The starting design was a nanobody directed against a SiaC family regulatory phosphoprotein domain-containing protein from Pseudomonadota, and it sat with all three CDRs against a helical face of that target. Structures and outcomes alike were computed, and no measurement confirmed whether a change helped or hurt binding.

Target sequence: MTDIYIPATSDTPEINFKFSSNTLSMSGEAYPENGVEFFRPILRQLQSHLTSLNGDAIEFNFQLTYFNSVSTKIFFSMFELLNEYAKAHPNCVLLNWHHDEDDDTILELGQDIQEDFTWIDFNAVVLA

Starting nanobody: EVQLVESGGGLVQAGGSLRLSCVASGITLENTLMAWYRQPPGNERDWVATIFVSNTNPADSVKGRFTVSRDNAKNTLYLQMNSLEPEDTATYYCWDNLYLIWGQGTLVTVSS

Structure prediction before any mutation:
Amino acid sequence: MTDIYIPATSDTPEINFKFSSNTLSMSGEAYPENGVEFFRPILRQLQSHLTSLNGDAIEFNFQLTYFNSVSTKIFFSMFELLNEYAKAHPNCVLLNWHHDEDDDTILELGQDIQEDFTWIDFNAVVLA
Amino acid sequence: EVQLVESGGGLVQAGGSLRLSCVASGITLENTLMAWYRQPPGNERDWVATIFVSNTNPADSVKGRFTVSRDNAKNTLYLQMNSLEPEDTATYYCWDNLYLIWGQGTLVTVSS
């Protein structure tokens, strides 16, 4: 699977999905005008990549500082894919959830994700 | 246009069986993450079962009674429901994780 790099814009995040090394990251802010259209090709490629793996470890770095409700739904779709992979291959998915120390909203969302996606290994990381 | 269309619902007596179908158009279901949900009358939508590739995961309430499967040649997701109980009465929906879409639902009524 070919790696994906999409540079950040004023309303879309940087996407750096290095499928060749199973190191995936999203950073910046996510409130695209048409969030489904922006994220669907990325979600399709993630889904395709996961179907090609057989227990290889994956690291996902979530480094967003702002996102809207449409983007949140898509993030839950991404984490559902990763959680299903982790059910089939235990201990193979690490989610590094980056949050500002003073931003309770992002931290609370990370805690909800940890509760909902119990097969994913969850690591909260304070942004520097 | 991407669409999911459920069918196969109906009235069945307790202990009976039904097979629901979800036919997709505009997308290929092969290896995609899909799920069945149900909404009992007057209640919220509840998760029933998920399939991703060949891995399936039923909810505890239907484990051993319901089986999800996929036919790639027909681009169709199935839910086989056995040993039906009145509490299984609901509108059943299929869901596609890639397109974030629901079908319109098919009503299952289980009489005692």
């Amino acid at each position: 699977m070919t790696d994906i790099y999409i540079p950040a814009t004023s309303d879309t995040p940087e996407i750096n999905f290095k499928f060749s090394s199973n190191t995936l990251s999203m950073s910046g802010e996510a409130y695209p005008e048409n969030g489904v259209e922006f994220f669907r090709p990325i979600l399709r490629q993630l889904q395709s990549h996961l179907t090609s793996l057989n227990g290889d470890a994956i690291e996902f770095n979530f480094q967003l500082t702002y996102f809207n409700s449409v983007s949140t739904k898509i993030f839950f779709s991404m984490f559902e894919l990763l959680n299903e992979y982790a059910k089939a291959h235990p201990n193979c998915v690490l989610l590094n959830w980056h949050h500002d120390e003073d931003d309770d909203t992002i931290l609370e969302l990370g805690q909800d994700i940890q509760e909902d996606f119990t097969w994913i290994d969850f690591n909260a990381v304070v942004l520097a | 246009e991407v669409q999911l269309v459920e069918s196969g619902g109906g009235l069945v007596q307790a202990g009976g069986s039904l097979r629901l179908s979800c036919v997709a158009s505009g997308i290929t279901l092969e290896n995609t993450l899909m799920a069945w949900y149900r909404q009992p009358p007057g209640n919220e939508r509840d998760w029933v079962a998920t399939i991703f590739v060949s891995n399936t995961n039923p909810a505890d309430s239907v484990k051993g009674r319901f089986t999800v499967s996929r036919d790639n040649a027909k681009n169709t997701l199935y839910l086989q429901m056995n040993s039906l109980e009145p509490e299984d009465t609901a509108t059943y929906y299929c869901w596609d994780n890639l397109y974030l879409i629901w079908g319109q639902g098919t009503l299952v009524t289980v009489s005692s």

Numbering runs sequentially along each chain, not by an antibody scheme. In CDR1, the binder's N31 rested on the target's T51, and T32 on Q47. L33 made a main-chain hydrogen bond to Q47 while lying against E80, L81 and E84. In CDR2, F52 covered the target's Q47, L50, T51, L81 and E84, flanked by the binder's V53 on T51 and T50 on E84, and N57 hydrogen-bonded to E84. In CDR3, N97 hydrogen-bonded to the target's S77, L98 lay against L43 and R44, and Y99 leaned on R40 while hydrogen-bonding to R44. Each trial was made from, and compared with, the best design so far, called the parent.

Trial 1, T32->K, came out behind in the prediction. The threonine in CDR1 had rested against the target's Q47, and with lysine the nanobody could no longer be placed reliably. A long, flexible side chain with a positive charge may be a poor partner for that neutral amide, though no new contacts could be read to check this.

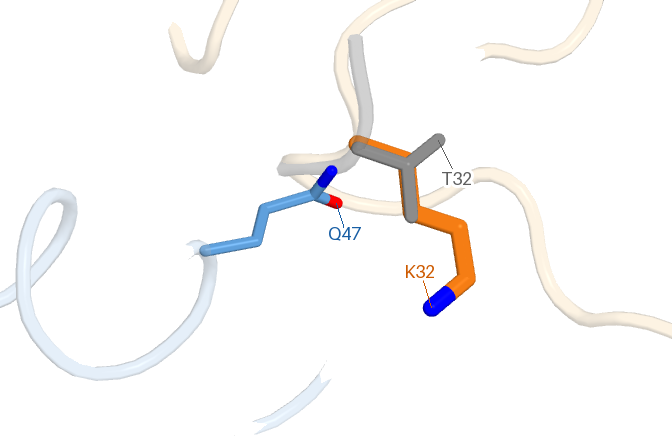
T32->K beside the target's Q47, with the old side chain in gray, the new one in orange and target residues in blue. The close-ups each come from a single predicted structure, whose polar contacts are dashed; the description keeps to bonds found in a majority of the models.

In trial 2, L33->Q + F52->S was inferior by the score. Both original side chains had lain against the target's L81 and E84, with F52 also reaching L50, and the variant had no dependable binding mode. Making both polar probably stripped the hydrophobic center from the interface, but the loss could not be divided between them.

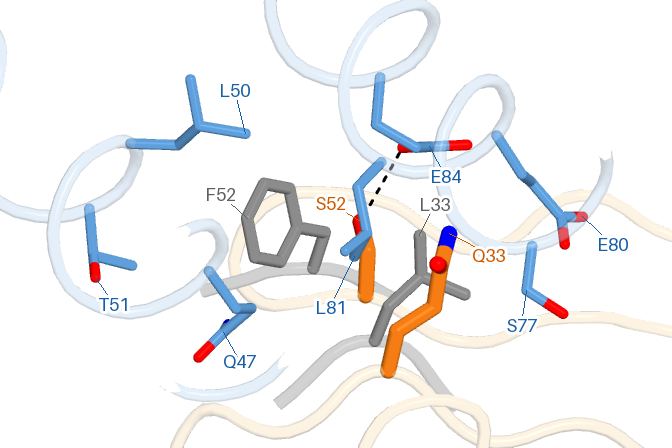
L33->Q + F52->S with the target's Q47, L50, T51, E80, L81 and E84.

Trial 3 made the replacement L98->W and gave a predicted loss. The CDR3 leucine had fitted against the target's L43 and R44, whereas the tryptophan variant's placement was uncertain. Tryptophan is also hydrophobic, so the likelier difficulty was the shape of its broad, rigid ring.

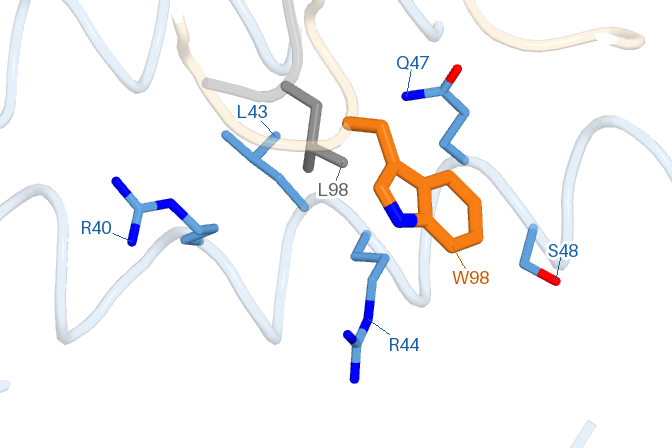
L98->W near the target's R40, L43, R44 and Q47.

N97->L, in trial 4, was predicted to destabilize the complex. The asparagine had hydrogen-bonded to the target's S77, including its main chain, and no trustworthy arrangement emerged without it. Leucine is similar in size but its side chain can neither donate nor accept a hydrogen bond, which suggests that filling the space was not enough.

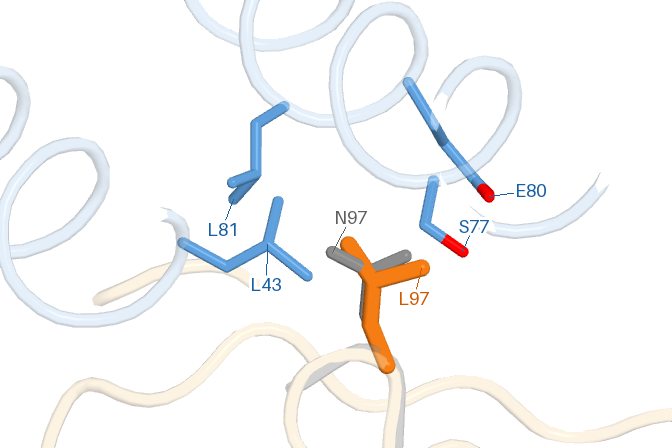
N97->L with the target's L43, S77, E80 and L81.

Trial 5, N57->Y, fell behind the parent in the prediction. The CDR2 asparagine had hydrogen-bonded to the target's E84, and the variant's position on the target was unresolved. Tyrosine can donate a hydrogen bond too, but its hydroxyl lies at the far end of a ring and may have overshot the carboxylate.

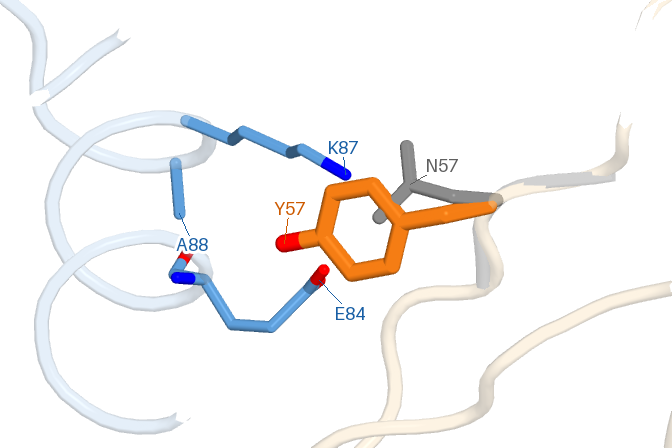
N57->Y, laid onto the parent's pose, beside the target's E84, K87 and A88.

With L33->D, trial 6 was inferior by the score. The leucine had lain against the target's E80, L81 and E84, and the aspartate variant could not be docked with confidence. The replacement presumably removed nonpolar contact with L81 while bringing a negative charge close to the glutamates.

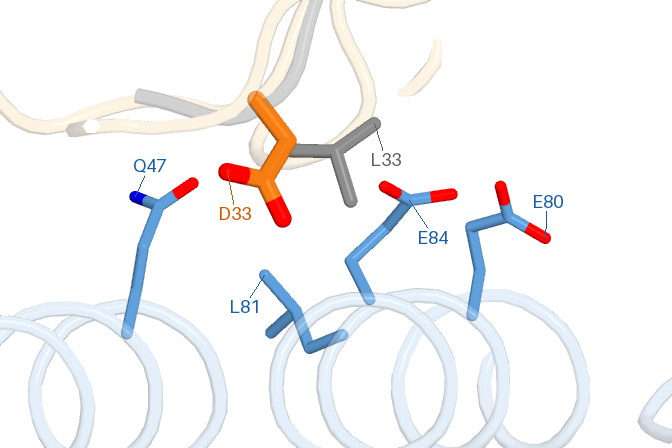
L33->D, superposed on the parent's pose, among the target's Q47, E80, L81 and E84.

Trial 7, L98->M, was a predicted loss. Leucine's fit against the target's L43 and R44 gave way to an ill-defined complex, even though methionine is hydrophobic and of comparable volume. Together with the tryptophan result, this hinted that the site favored leucine's compact, branched shape.

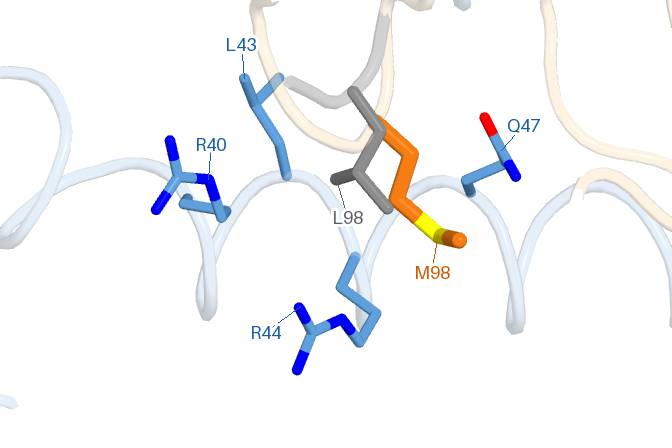
L98->M near the target's R40, L43, R44 and Q47.

In trial 8, F52->W + N97->Q came out behind in the prediction. Each replacement kept the original chemistry and added size, in one case at the ring covering the target's L50 and L81 and in the other at the amide bonded to S77. No reliable placement was found. Crowding at position 52 or a displaced amide at 97 could account for that, and the trial did not distinguish them.

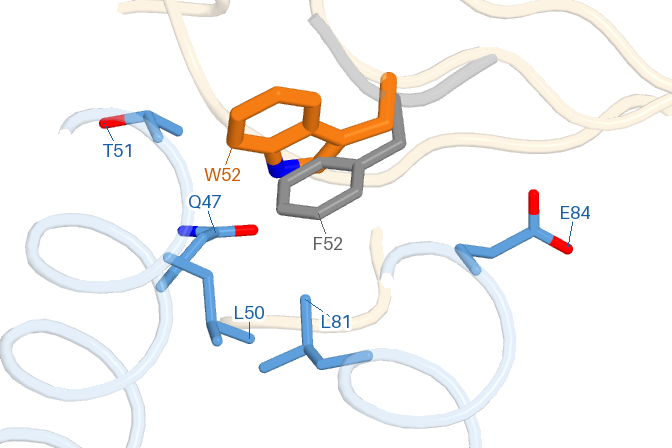
F52->W, laid onto the parent's pose, with the target's Q47, L50, T51, L81 and E84.

Trial 9, T32->Q, gave a large predicted gain. Where threonine had only rested against the target's Q47, glutamine formed a hydrogen bond with it. Amides pair well because each offers both a donor and an acceptor, and the longer side chain probably supplied the necessary reach. Lysine had been long too, so the neutral amide seemed to matter as well as the length. This variant became the parent.

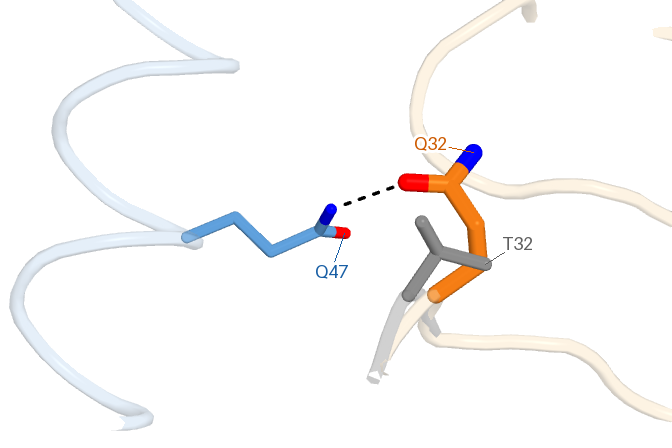
T32->Q beside the target's Q47.

L100->Y, in trial 10, was inferior by the score. The CDR3 leucine had only grazed the target's I74 and S77, and the tyrosine lay against K73 instead. An aromatic ring can sit well along a lysine side chain, so the contacts did not explain the loss. Leucine was kept.

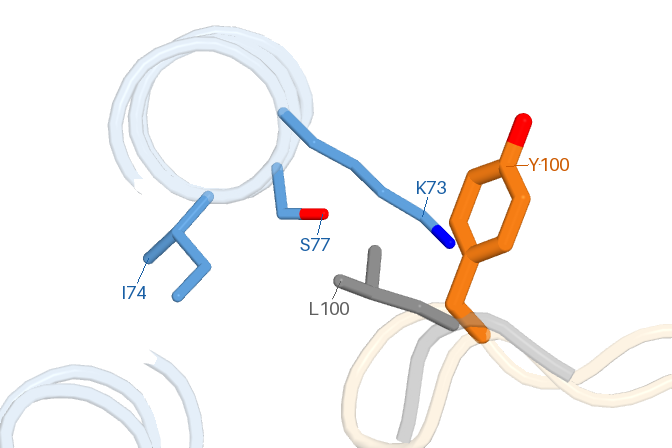
L100->Y with the target's K73, I74 and S77.

Trial 11 combined E30->R + Y99->W and came out ahead in the prediction. Position 30 in CDR1 had no persistent contact with the target as either residue. In CDR3, tryptophan stayed against the target's R40 but gave up tyrosine's hydrogen bond to R44, and elsewhere the binder's N57 came into contact with K87. A larger ring offers an arginine more surface, which may have helped, but reversing the charge at position 30 could have acted at a distance or on the loop itself. Neither replacement was tested alone, and both were carried into the new parent.

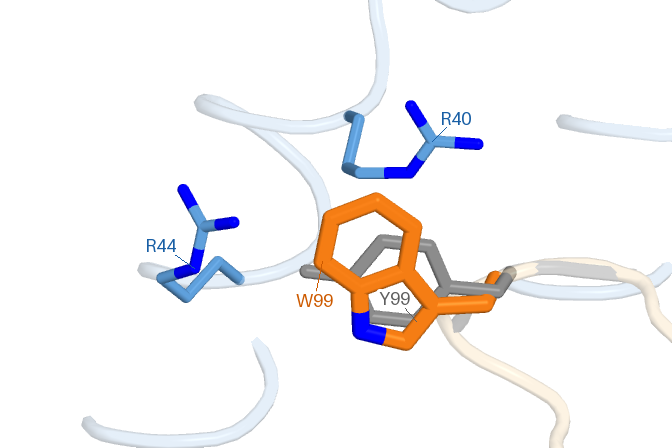
Y99->W beside the target's R40 and R44.

In trial 12, N31->G was predicted to destabilize the complex. In this parent the asparagine only brushed the target's Q47 and T51, and glycine kept just the faint contact with Q47. Farther off, the binder's F52 gained contact with T51, but N57 lost K87 and N97 lost a main-chain hydrogen bond to S77. Glycine may have loosened CDR1 and let the whole nanobody shift a little. N31 was retained.

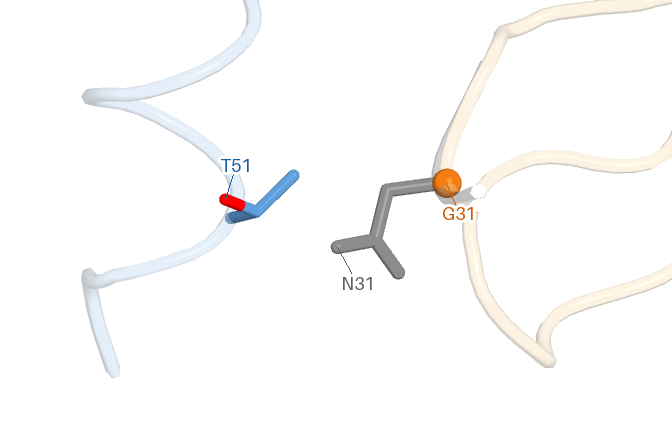
N31->G near the target's T51.

Trial 13, N57->D + L98->E, produced a large predicted loss. In the parent, N57 hydrogen-bonded to the target's E84 and touched K87, while L98 lay against R40, L43 and R44 with a main-chain hydrogen bond to R40. The variant had no well-defined position. Although each new acid had a basic neighbor on the target, aspartate would also face E84, and glutamate would replace the hydrophobic cover on L43. Either or both could have been responsible.

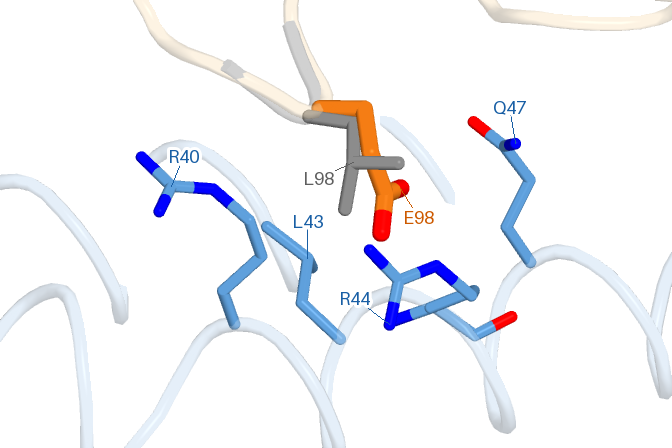
L98->E, superposed on the parent's pose, with the target's R40, L43, R44 and Q47.

T50->Y + N57->R, in trial 14, was far inferior by the score. Both CDR2 residues had met the target's E84, T50 by simple contact and N57 through a hydrogen bond, and the variant could not be placed with any certainty. Arginine might in principle pair with E84, but it would also approach the like charge of K87. Two large side chains may have overfilled this spot, though neither could be blamed individually.

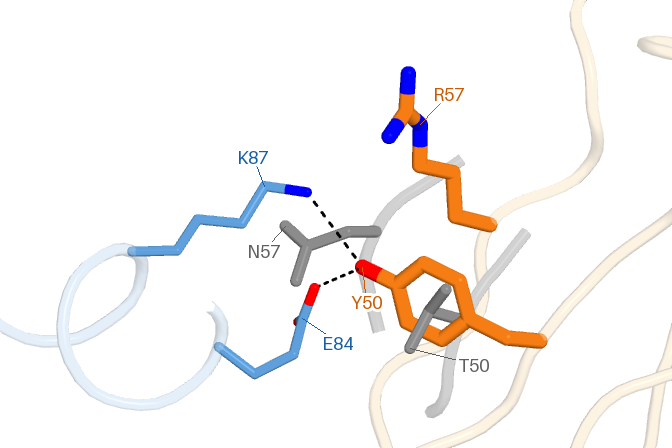
T50->Y + N57->R beside the target's E84 and K87.

Trial 15, L33->I, came out far behind in the prediction. Leucine had combined a main-chain hydrogen bond to the target's Q47 with side-chain contact on E80, L81 and E84, and its isomer gave no dependable complex. Isoleucine is just as hydrophobic but branches closer to the main chain, which could disturb both the fit and the backbone geometry. With the aspartate result, this suggested that the position needed leucine's shape as well as its nonpolar character.

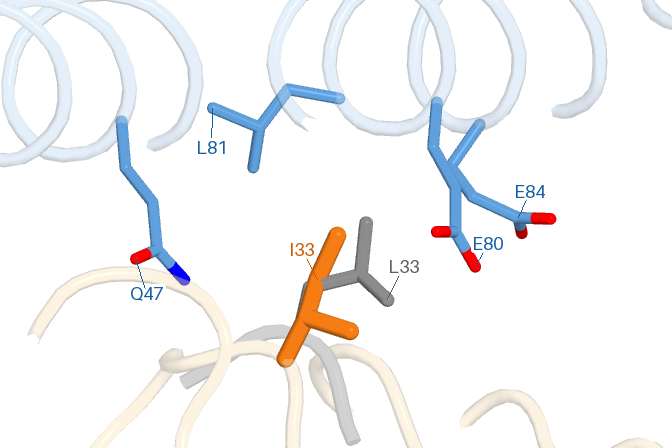
L33->I among the target's Q47, E80, L81 and E84.

In trial 16, N57->S was predicted to stabilize the complex. Serine kept the hydrogen bond to the target's E84 and the contact with K87, and added a hydrogen bond to K87. The binder's N97 lost a main-chain hydrogen bond to S77 but remained bonded to that residue. A small hydroxyl can donate to a carboxylate while accepting from a lysine, which probably suited this spot better than the larger or charged residues tried there. The replacement was kept.

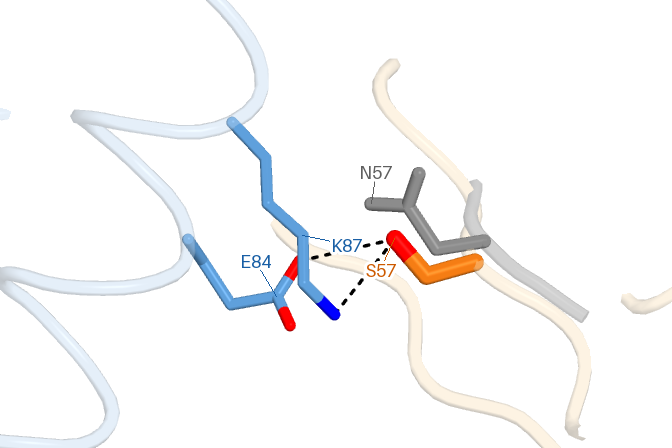
N57->S with the target's E84 and K87.

That variant was the best of the run, carrying E30->R + T32->Q + N57->S + Y99->W. It was far superior to the start by the score, and its interface was modelled with confidence.

Final nanobody: EVQLVESGGGLVQAGGSLRLSCVASGITLRNQLMAWYRQPPGNERDWVATIFVSNTSPADSVKGRFTVSRDNAKNTLYLQMNSLEPEDTATYYCWDNLWLIWGQGTLVTVSS

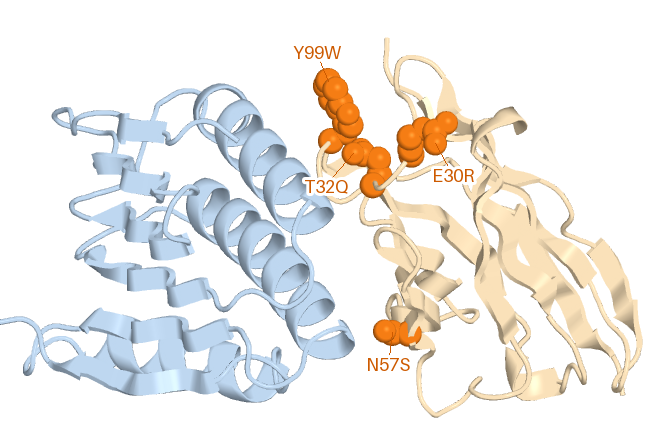
The whole final complex, with the target in pale blue, the nanobody in pale orange and the side chains that differ from the start as orange spheres.

For this target, the predictions favor a closely fitted hydrophobic center surrounded by neutral hydrogen-bonding groups. The center is the binder's L33 and F52, over the target's L50, L81 and neighboring residues, with L98 against L43, R40 and R44. Leucine was preferred to everything tried at 33 and 98, while phenylalanine at 52 was only ever changed alongside another residue. Around them, the predictions favor glutamine at 32 for the target's Q47, asparagine at 97 for S77, and serine at 57 between E84 and K87. An aromatic ring at 99 suits R40, though the support for tryptophan is shared with R30. They argue against charged side chains at 32 and 33, glycine at 31, a nonpolar residue at 97, and added bulk at 57, 98 or 100. Even seemingly conservative replacements of the leucines at 33 and 98 were predicted losses.